The target is a DUF2185 domain-containing protein from Gammaproteobacteria.

Target sequence: MHTHLYKKEDWPFDFSDDTLAVTTKYVMNGERPIVEVLHWDDGGWQFMCNSTNDSDDGMVICMGCIFEKFPWISRFKELKSGYLSFYEIESGEWVIQEIE

Starting nanobody, numbered sequentially along its chain: EVQLVESGGGVVQPGGSLRLSCVASRITSRILLMAWYRQTPGNQRDWLATIIGDDITRYADSVKGRFTVSRDNAKNTVYLQMNSLRPEDTALYYCRDQFNLYWGQGTLVTVSS

Predicted starting complex, target first:
């Protein structure tokens, strides 16, 4: 059902671009940056601004929709299930750790 | 701060059924992303099932067809219906709010003759 502006061969991940992701309305409307990315054991992805605890601000969308808006998330193609990466302000780097 | 409390665990014979409940207290507006895990001594917690939004569900292969996750928003509760239980299902069962990354305290399920 969703169509995307990027060509299918430009999709950087090993899974279908209709794979579901969770994010926040603030990420998708451009108000707040993605600062944490989670790749769950169930195959799901999560892209969080970590600026809201209210799950009414959460959204379910496809990975293709996230990639279309934020193509730089291709950097996470090697983030294995069960792991997260967060942006560390002090170092300016993305840190990988196991989801506890 | 959210607190999650599991209940419904107990002792059941092989082939039996149990329904686990996970009640979220201290409030969220709604449950968006919740998962069930289980853990045996000396092992990592194993993912079992996830419910996303109202009715999108995913299951680990080991429980697919036997376990069903569901929700009751009026009670701020997520359920795990466990059917056709086997001795290897014996474990401590946890719910987890995966949007806010909170664990529950666990409820014990023992499947034995």
């Amino acid at each position: 059902m969703h169509t995307h502006l990027y060509k299918k061969e430009d999709w950087p991940f090993d899974f279908s671009d209709d794979t579901l992701a969770v994010t926040t309305k603030y990420v998708m409307n451009g108000e707040r940056p993605i600062v944490e990315v989670l790749h769950w054991d169930d195959g799901g992805w999560q892209f969080m601004c970590n600026s809201t605890n209210d799950s009414d601000d959460g959204m379910v969308i496809c990975m293709g929709c996230i990639f279309e808006k934020f193509p730089w998330i291709s950097r996470f193609k090697e983030l294995k299930s069960g792991y997260l990466s967060f942006y560390e302000i002090e170092s300016g780097e993305w840190v990988i750790q196991e989801i506890e | 701060e959210v607190q999650l409390v599991e209940s419904g665990g107990g002792v059941v014979q092989p082939g039996g059924s149990l329904r686990l409940s996970c009640v979220a207290s201290r409030i969220t507006s709604r449950i968006l992303l919740m998962a069930w895990y289980r853990q045996t001594p000396g092992n990592q917690r194993d993912w079992l099932a996830t419910i996303i939004g109202d009715d999108i569900t995913r299951y680990a292969d080991s429980v697919k067809g036997r376990f069903t996750v569901s929700r009751d928003n009026a009670k701020n509760t997520v359920y795990l219906q466990m059917n056709s239980l086997r001795p290897e299902d014996t474990a401590l069962y946890y719910c987890r709010d995966q949007f806010n990354l909170y664990w529950g305290q666990g409820t014990l399920v023992t499947v034995s003759s």

Every structure and binding outcome we discuss is a computer prediction, not a measurement.

## Mutant 1: position 58

We begin in the binder's CDR2. Taken on its own, tyrosine in place of Arg58 is predicted to disfavor binding strongly. The arginine lies against the target's Asp42 and forms a salt bridge with it, whereas the mutant cannot be placed reliably. We might blame the lost charge, but a rigid, bulky ring may simply fit poorly here. The starting design remains our reference.

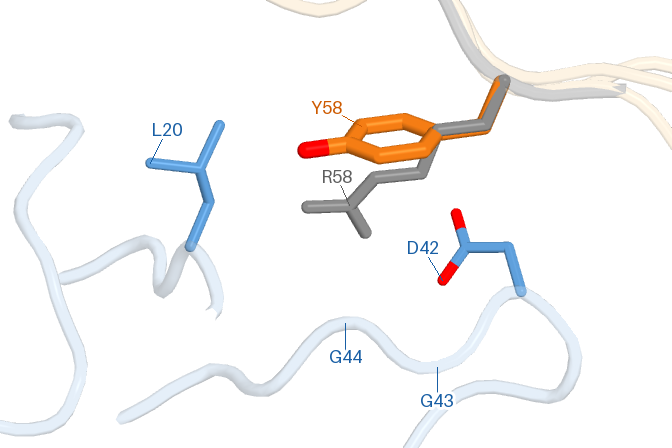
Tyrosine (orange) in place of binder Arg58 (gray), overlaid on the reference pose, with target Leu20, Asp42, Gly43 and Gly44 (blue). Dashes in these pictures mark polar contacts in a single prediction; the text counts only contacts that most of the models share.

## Mutant 2: positions 32 and 52

Putting aspartate in place of Leu32 and threonine in place of Ile52 in the binder produces far looser predicted binding than the reference. The original side chains rest on target Gly58 and Val60, respectively, and the mutant finds no convincing pose. Making greasy contacts polar may be the trouble, though we cannot separate the two mutations.

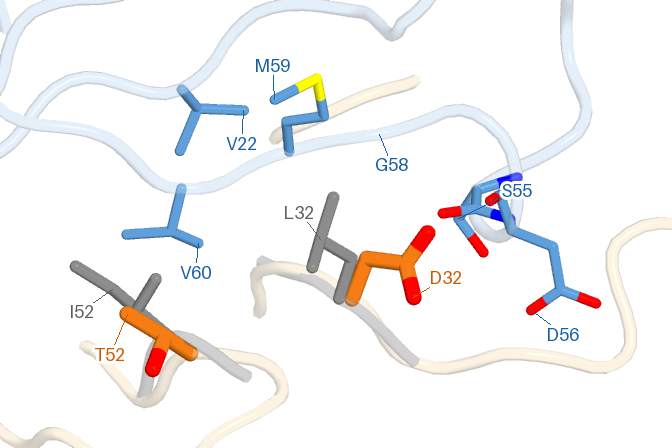
Aspartate and threonine replacing binder Leu32 and Ile52, overlaid on the reference pose near target Val22, Gly58 and Val60.

## Mutant 3: positions 32 and 56

The mutant with glutamate in place of Leu32 and tryptophan in place of Ile56 is expected to bind much less avidly than the reference. Those binder positions normally meet target Gly58 and Leu20, but now the pose is uncertain. A buried charge, an oversized ring or both could be responsible.

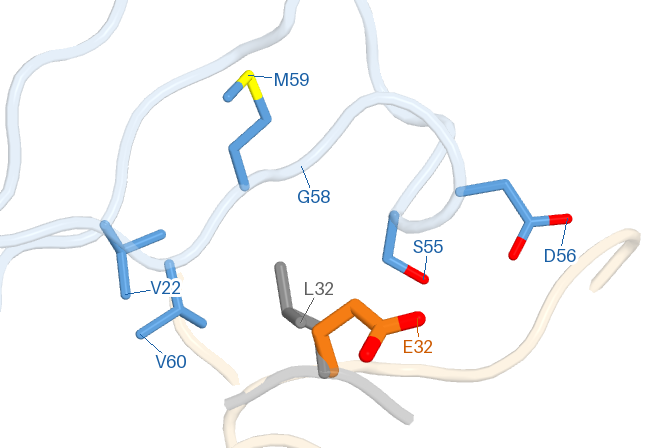
Glutamate replacing binder Leu32, overlaid on the reference pose near target Val22, Asp56 and Gly58.

## Mutant 4: position 29

Put glycine in place of Ser29, and the binder is predicted to bind about as before. Serine hydrogen-bonds to target Asp54 and leans on Asp56, while glycine hardly reaches either. The backbone of binder Arg30 gains a hydrogen bond to target Asp56, which may compensate. The reference stays.

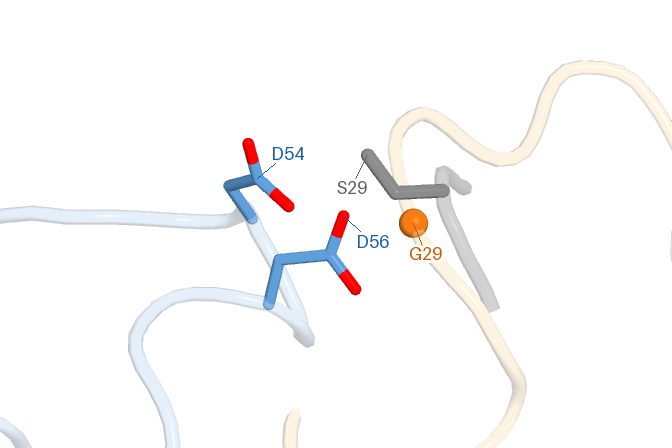
Glycine replacing binder Ser29, beside target Asp54 and Asp56.

## Mutant 5: position 32

Modelling histidine in place of the binder's Leu32 suggests much poorer binding. Leucine covers target Gly58, and with histidine no dependable pose emerges. This time one mutation is enough. Glycine leaves its backbone exposed, and a polar ring may cover that surface less well than a hydrocarbon does.

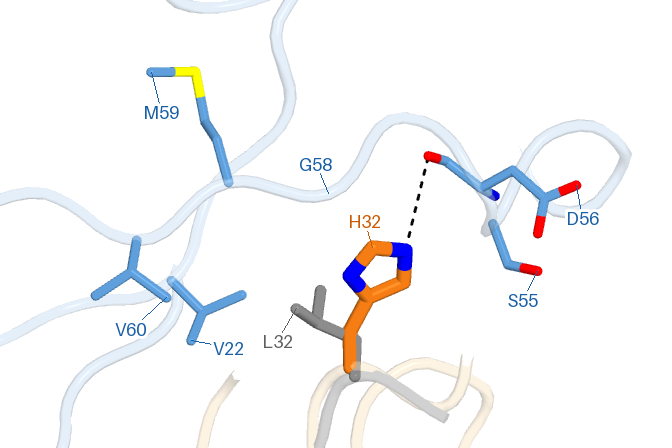
Histidine replacing binder Leu32, near target Val22, Gly58 and Val60.

## Mutant 6: position 33

By itself, isoleucine in place of the binder's Leu33 appears binding-neutral in the prediction. Leucine sits against target Val22, whereas isoleucine only grazes Val22 and Gln46. Binder Leu101 also loses touch with target Leu38. Apparently these contacts can loosen at little cost, and we keep the reference.

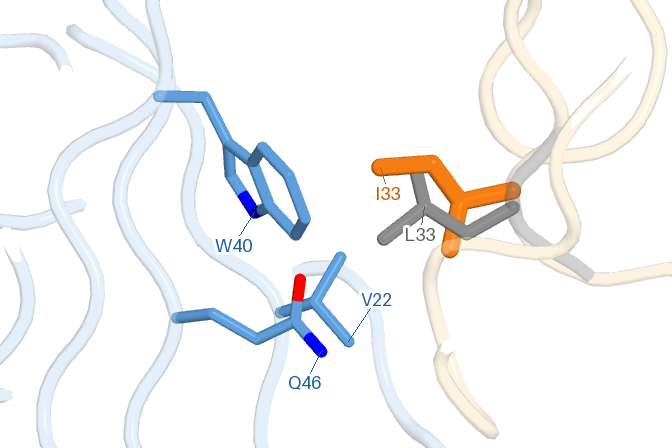
Isoleucine replacing binder Leu33, near target Val22, Trp40 and Gln46.

## Mutant 7: position 58

Leucine in place of Arg58 in the binder, compared with the reference, produces roughly equivalent computed binding. It still touches target Asp42 but cannot form the salt bridge. So that bridge looks dispensable, and tyrosine's problem was more likely its shape or bulk. We stay with arginine.

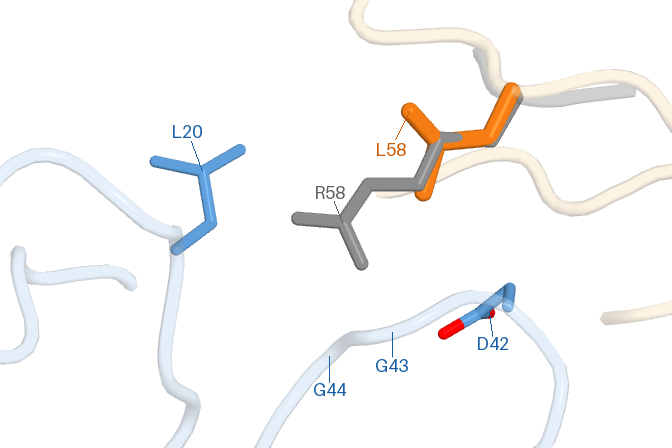
Leucine replacing binder Arg58, near target Leu20 and Asp42.

## Mutant 8: position 32

The mutant with glutamine in place of Leu32 is predicted to bind far less avidly than the reference. Where leucine gave us a defined contact with target Gly58, we have no trustworthy arrangement to inspect. Glutamine is uncharged and similar in size, so polarity is the likely culprit.

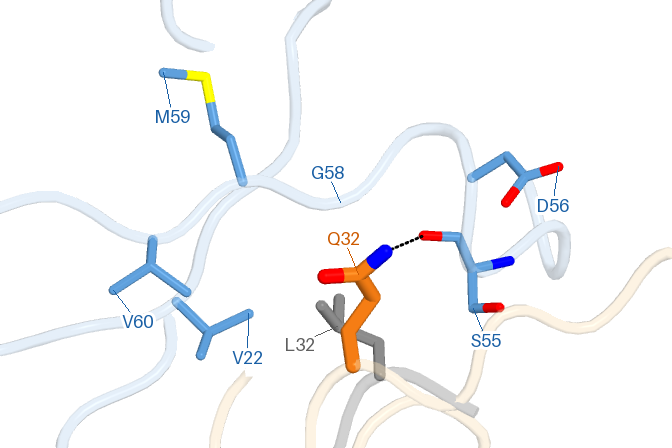
Glutamine replacing binder Leu32, near target Gly58, Met59 and Val60.

## Mutant 9: position 32

With serine in place of Leu32, the binder is expected to engage the target much less readily. Again the pose is unresolved. Serine is both short and polar, so it probably cannot supply the nonpolar cover that leucine gives target Gly58. Our reference is still the starting design.

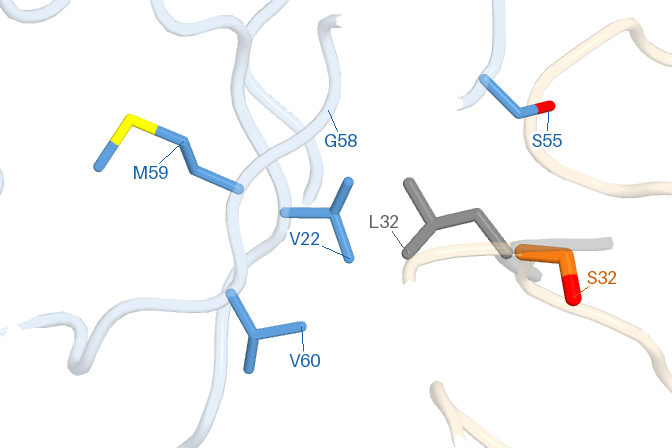
Serine replacing binder Leu32, near target Val22, Ser55 and Gly58.

## Mutant 10: position 100

The prediction for histidine in place of Asn100, in the binder's CDR3, suggests much better binding. Both residues lie against target Asn53 and hydrogen-bond to its backbone. Meanwhile, binder Phe99 and Leu101 lose contact with target Thr24 and Leu38, respectively. The contacts do not explain so large a gain. This mutant becomes the reference.

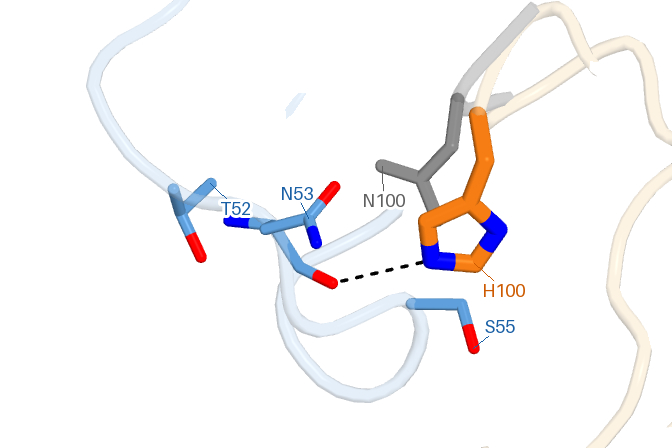
Histidine replacing binder Asn100, beside target Thr52, Asn53 and Ser55.

## Mutant 11: position 29

As the only mutation to this new reference, glycine in place of Ser29 is predicted to favor binding. Here the serine hydrogen-bonds to target Asp54 and Ser55 and touches Asp56, and glycine largely gives that up. But neighboring binder Thr28 now settles against target Asp54 and uses its backbone to hydrogen-bond with Ser55.

Glycine's flexibility may let CDR1 adjust. Notice that the same mutation was neutral before the binder had His100, so context matters. We carry both forward.

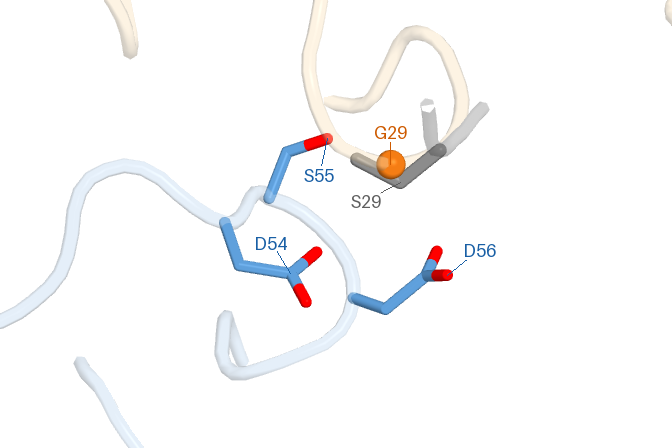
Glycine replacing binder Ser29, beside target Asp54, Ser55 and Asp56.

## Mutant 12: position 101

Asparagine in place of Leu101 in the binder gives looser modelled binding than the reference. Leucine presses against target Trp40, which asparagine scarcely reaches. Elsewhere, binder Tyr37 and Phe99 pick up target Asp41 and Val22, while binder Arg58 stops packing against Asp42. A small amide is probably a poor substitute for hydrocarbon against an indole ring, and we keep leucine.

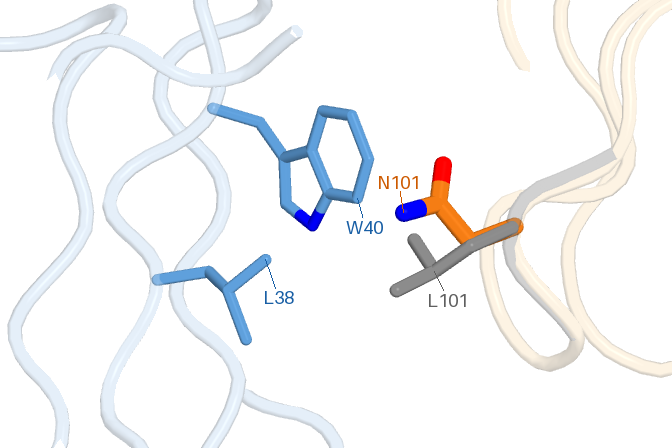
Asparagine replacing binder Leu101, near target Leu38 and Trp40.

## Mutant 13: positions 33 and 58

The mutant with tyrosine in place of Leu33 and lysine in place of Arg58 is expected to bind more avidly than the reference. Tyrosine keeps leucine's contact with target Val22, extends to Trp40, Asp42 and Gln46, and hydrogen-bonds to Asp42. Lysine trades arginine's packing and salt bridge for a hydrogen bond to that aspartate's backbone. Binder Thr50 and Ile52 also gain packing against target Asp42 and Val22.

A ring tipped with a hydroxyl seems well suited to this partly greasy, partly polar patch, but the credit belongs to the pair. Both enter the reference.

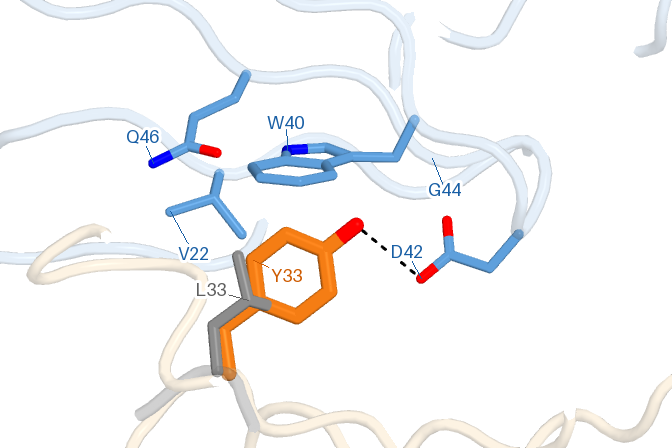
Tyrosine replacing binder Leu33, among target Val22, Trp40, Asp42 and Gln46.

## Mutant 14: positions 50 and 52

Give the binder serine in place of Thr50 and threonine in place of Ile52, and predicted binding stays about the same. Serine retains a hydroxyl and the hydrogen bond to target Asp42. Threonine keeps target Val60 and exchanges Val22 for Leu20.

Around them, binder Tyr33 swaps target Gln46 for Leu20, binder Ile56 leaves Leu20, and binder Tyr37 gains a hydrogen bond to target Asp41. These shifts seem to balance, and we adopt neither mutation.

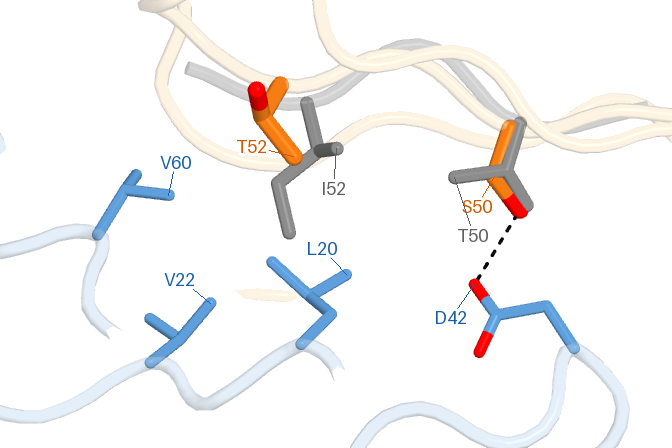
Serine and threonine replacing binder Thr50 and Ile52, near target Leu20, Val22, Asp42 and Val60.

## Mutant 15: position 99

Modelling arginine in place of the binder's Phe99 suggests far poorer binding. The phenyl ring nestles among target Val22, Met48, Asp54, Ser55 and Gly58. Arginine keeps only Ser55, adding a hydrogen bond to it. Binder Arg30, Trp47 and Ile52 also lose contacts, although Leu32 reaches target Met59. Even with acidic residues nearby, a positive charge apparently cannot replace the ring's packing. Phenylalanine stays.

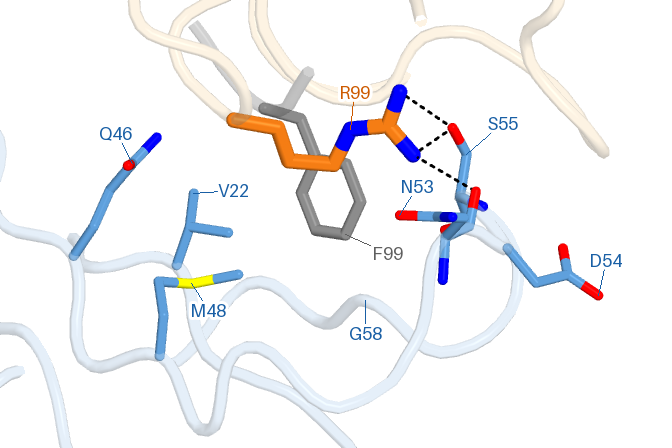
Arginine replacing binder Phe99, among target Val22, Met48, Asp54, Ser55 and Gly58.

## Mutant 16: position 32

Taken alone, phenylalanine in place of the binder's Leu32 is computed to be about neutral for binding. The ring keeps target Gly58 and adds Val22, Met59 and Val60. Binder Ile56 gains target Val60, and binder Lys58 forms a salt bridge with Asp42. In exchange, binder Tyr33 and Ile52 let go of target Asp42 and Val60.

We keep leucine, but the contrast with the polar substitutions suggests that this position needs hydrophobic character more than one exact shape.

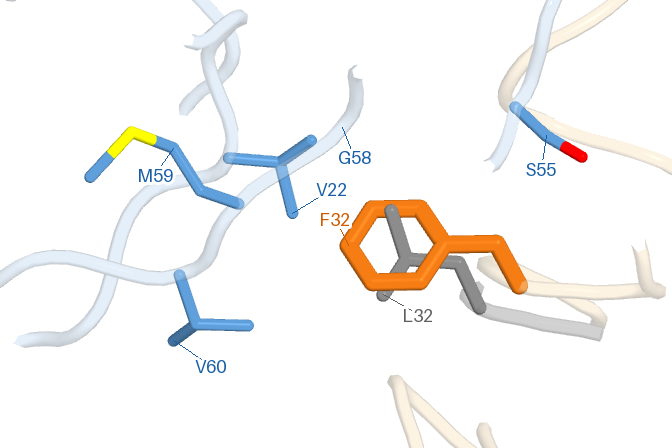
Phenylalanine replacing binder Leu32, near target Val22, Gly58, Met59 and Val60.

## Mutant 17: position 52

Leucine in place of Ile52 in the binder, set against the reference, yields much the same predicted binding. It holds on to target Val60 and loses Val22, much as threonine did when paired with Ser50. Reaching Val22 from here therefore seems optional. The reference is unchanged.

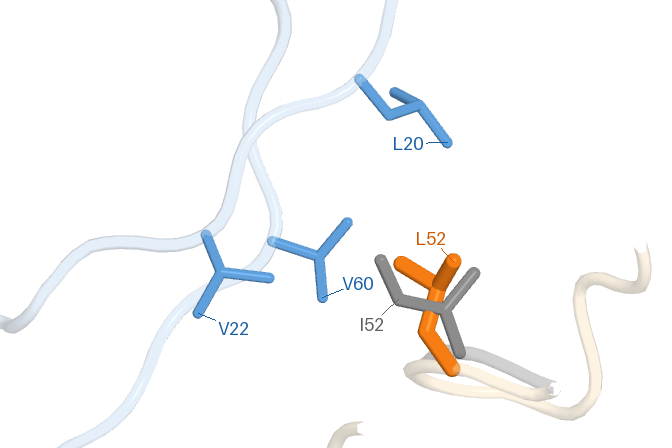
Leucine replacing binder Ile52, near target Leu20, Val22 and Val60.

## What this target wants

Our best design is mutant 13, with glycine in place of Ser29, tyrosine in place of Leu33, lysine in place of Arg58 and histidine in place of Asn100. It is predicted to bind far better than the start, through a confidently modelled interface.

Final sequence: EVQLVESGGGVVQPGGSLRLSCVASRITGRILYMAWYRQTPGNQRDWLATIIGDDITKYADSVKGRFTVSRDNAKNTVYLQMNSLRPEDTALYYCRDQFHLYWGQGTLVTVSS

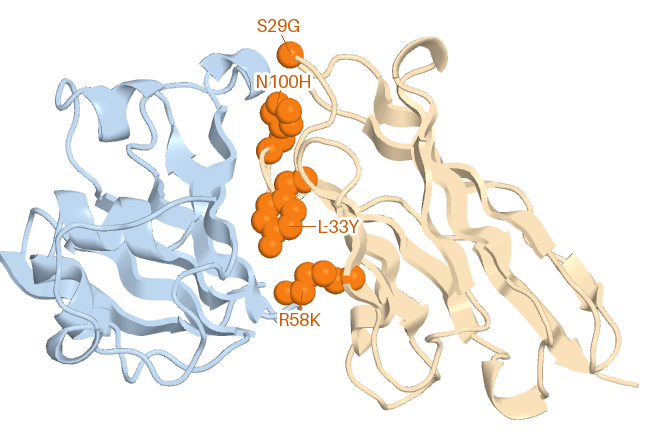
The final complex, with the target pale blue, the binder pale orange and the side chains that differ from the start as orange spheres.

So what do the predictions favor? First, hydrophobic side chains at three binder positions: leucine or phenylalanine at 32 over target Gly58, phenylalanine at 99 against target Val22 and Met48, and leucine at 101 on target Trp40.

Around those, they favor binder His100 beside target Asn53 and, with that present, glycine at 29, where the neighboring CDR1 backbone bonds to target Ser55 and Asp56. They also favor binder Tyr33 and Lys58 together, both hydrogen-bonding to target Asp42. Binder positions 50 and 52 tolerate modest changes. The binder's Trp47, Arg96, Gln98 and Trp103 also make contacts, but their importance is untested.

Finally, the predictions argue against polar side chains at binder position 32, arginine at 99, asparagine at 101 and tyrosine at 58. On this surface, preserving the hydrophobic packing appears to matter more than preserving the salt bridge to target Asp42.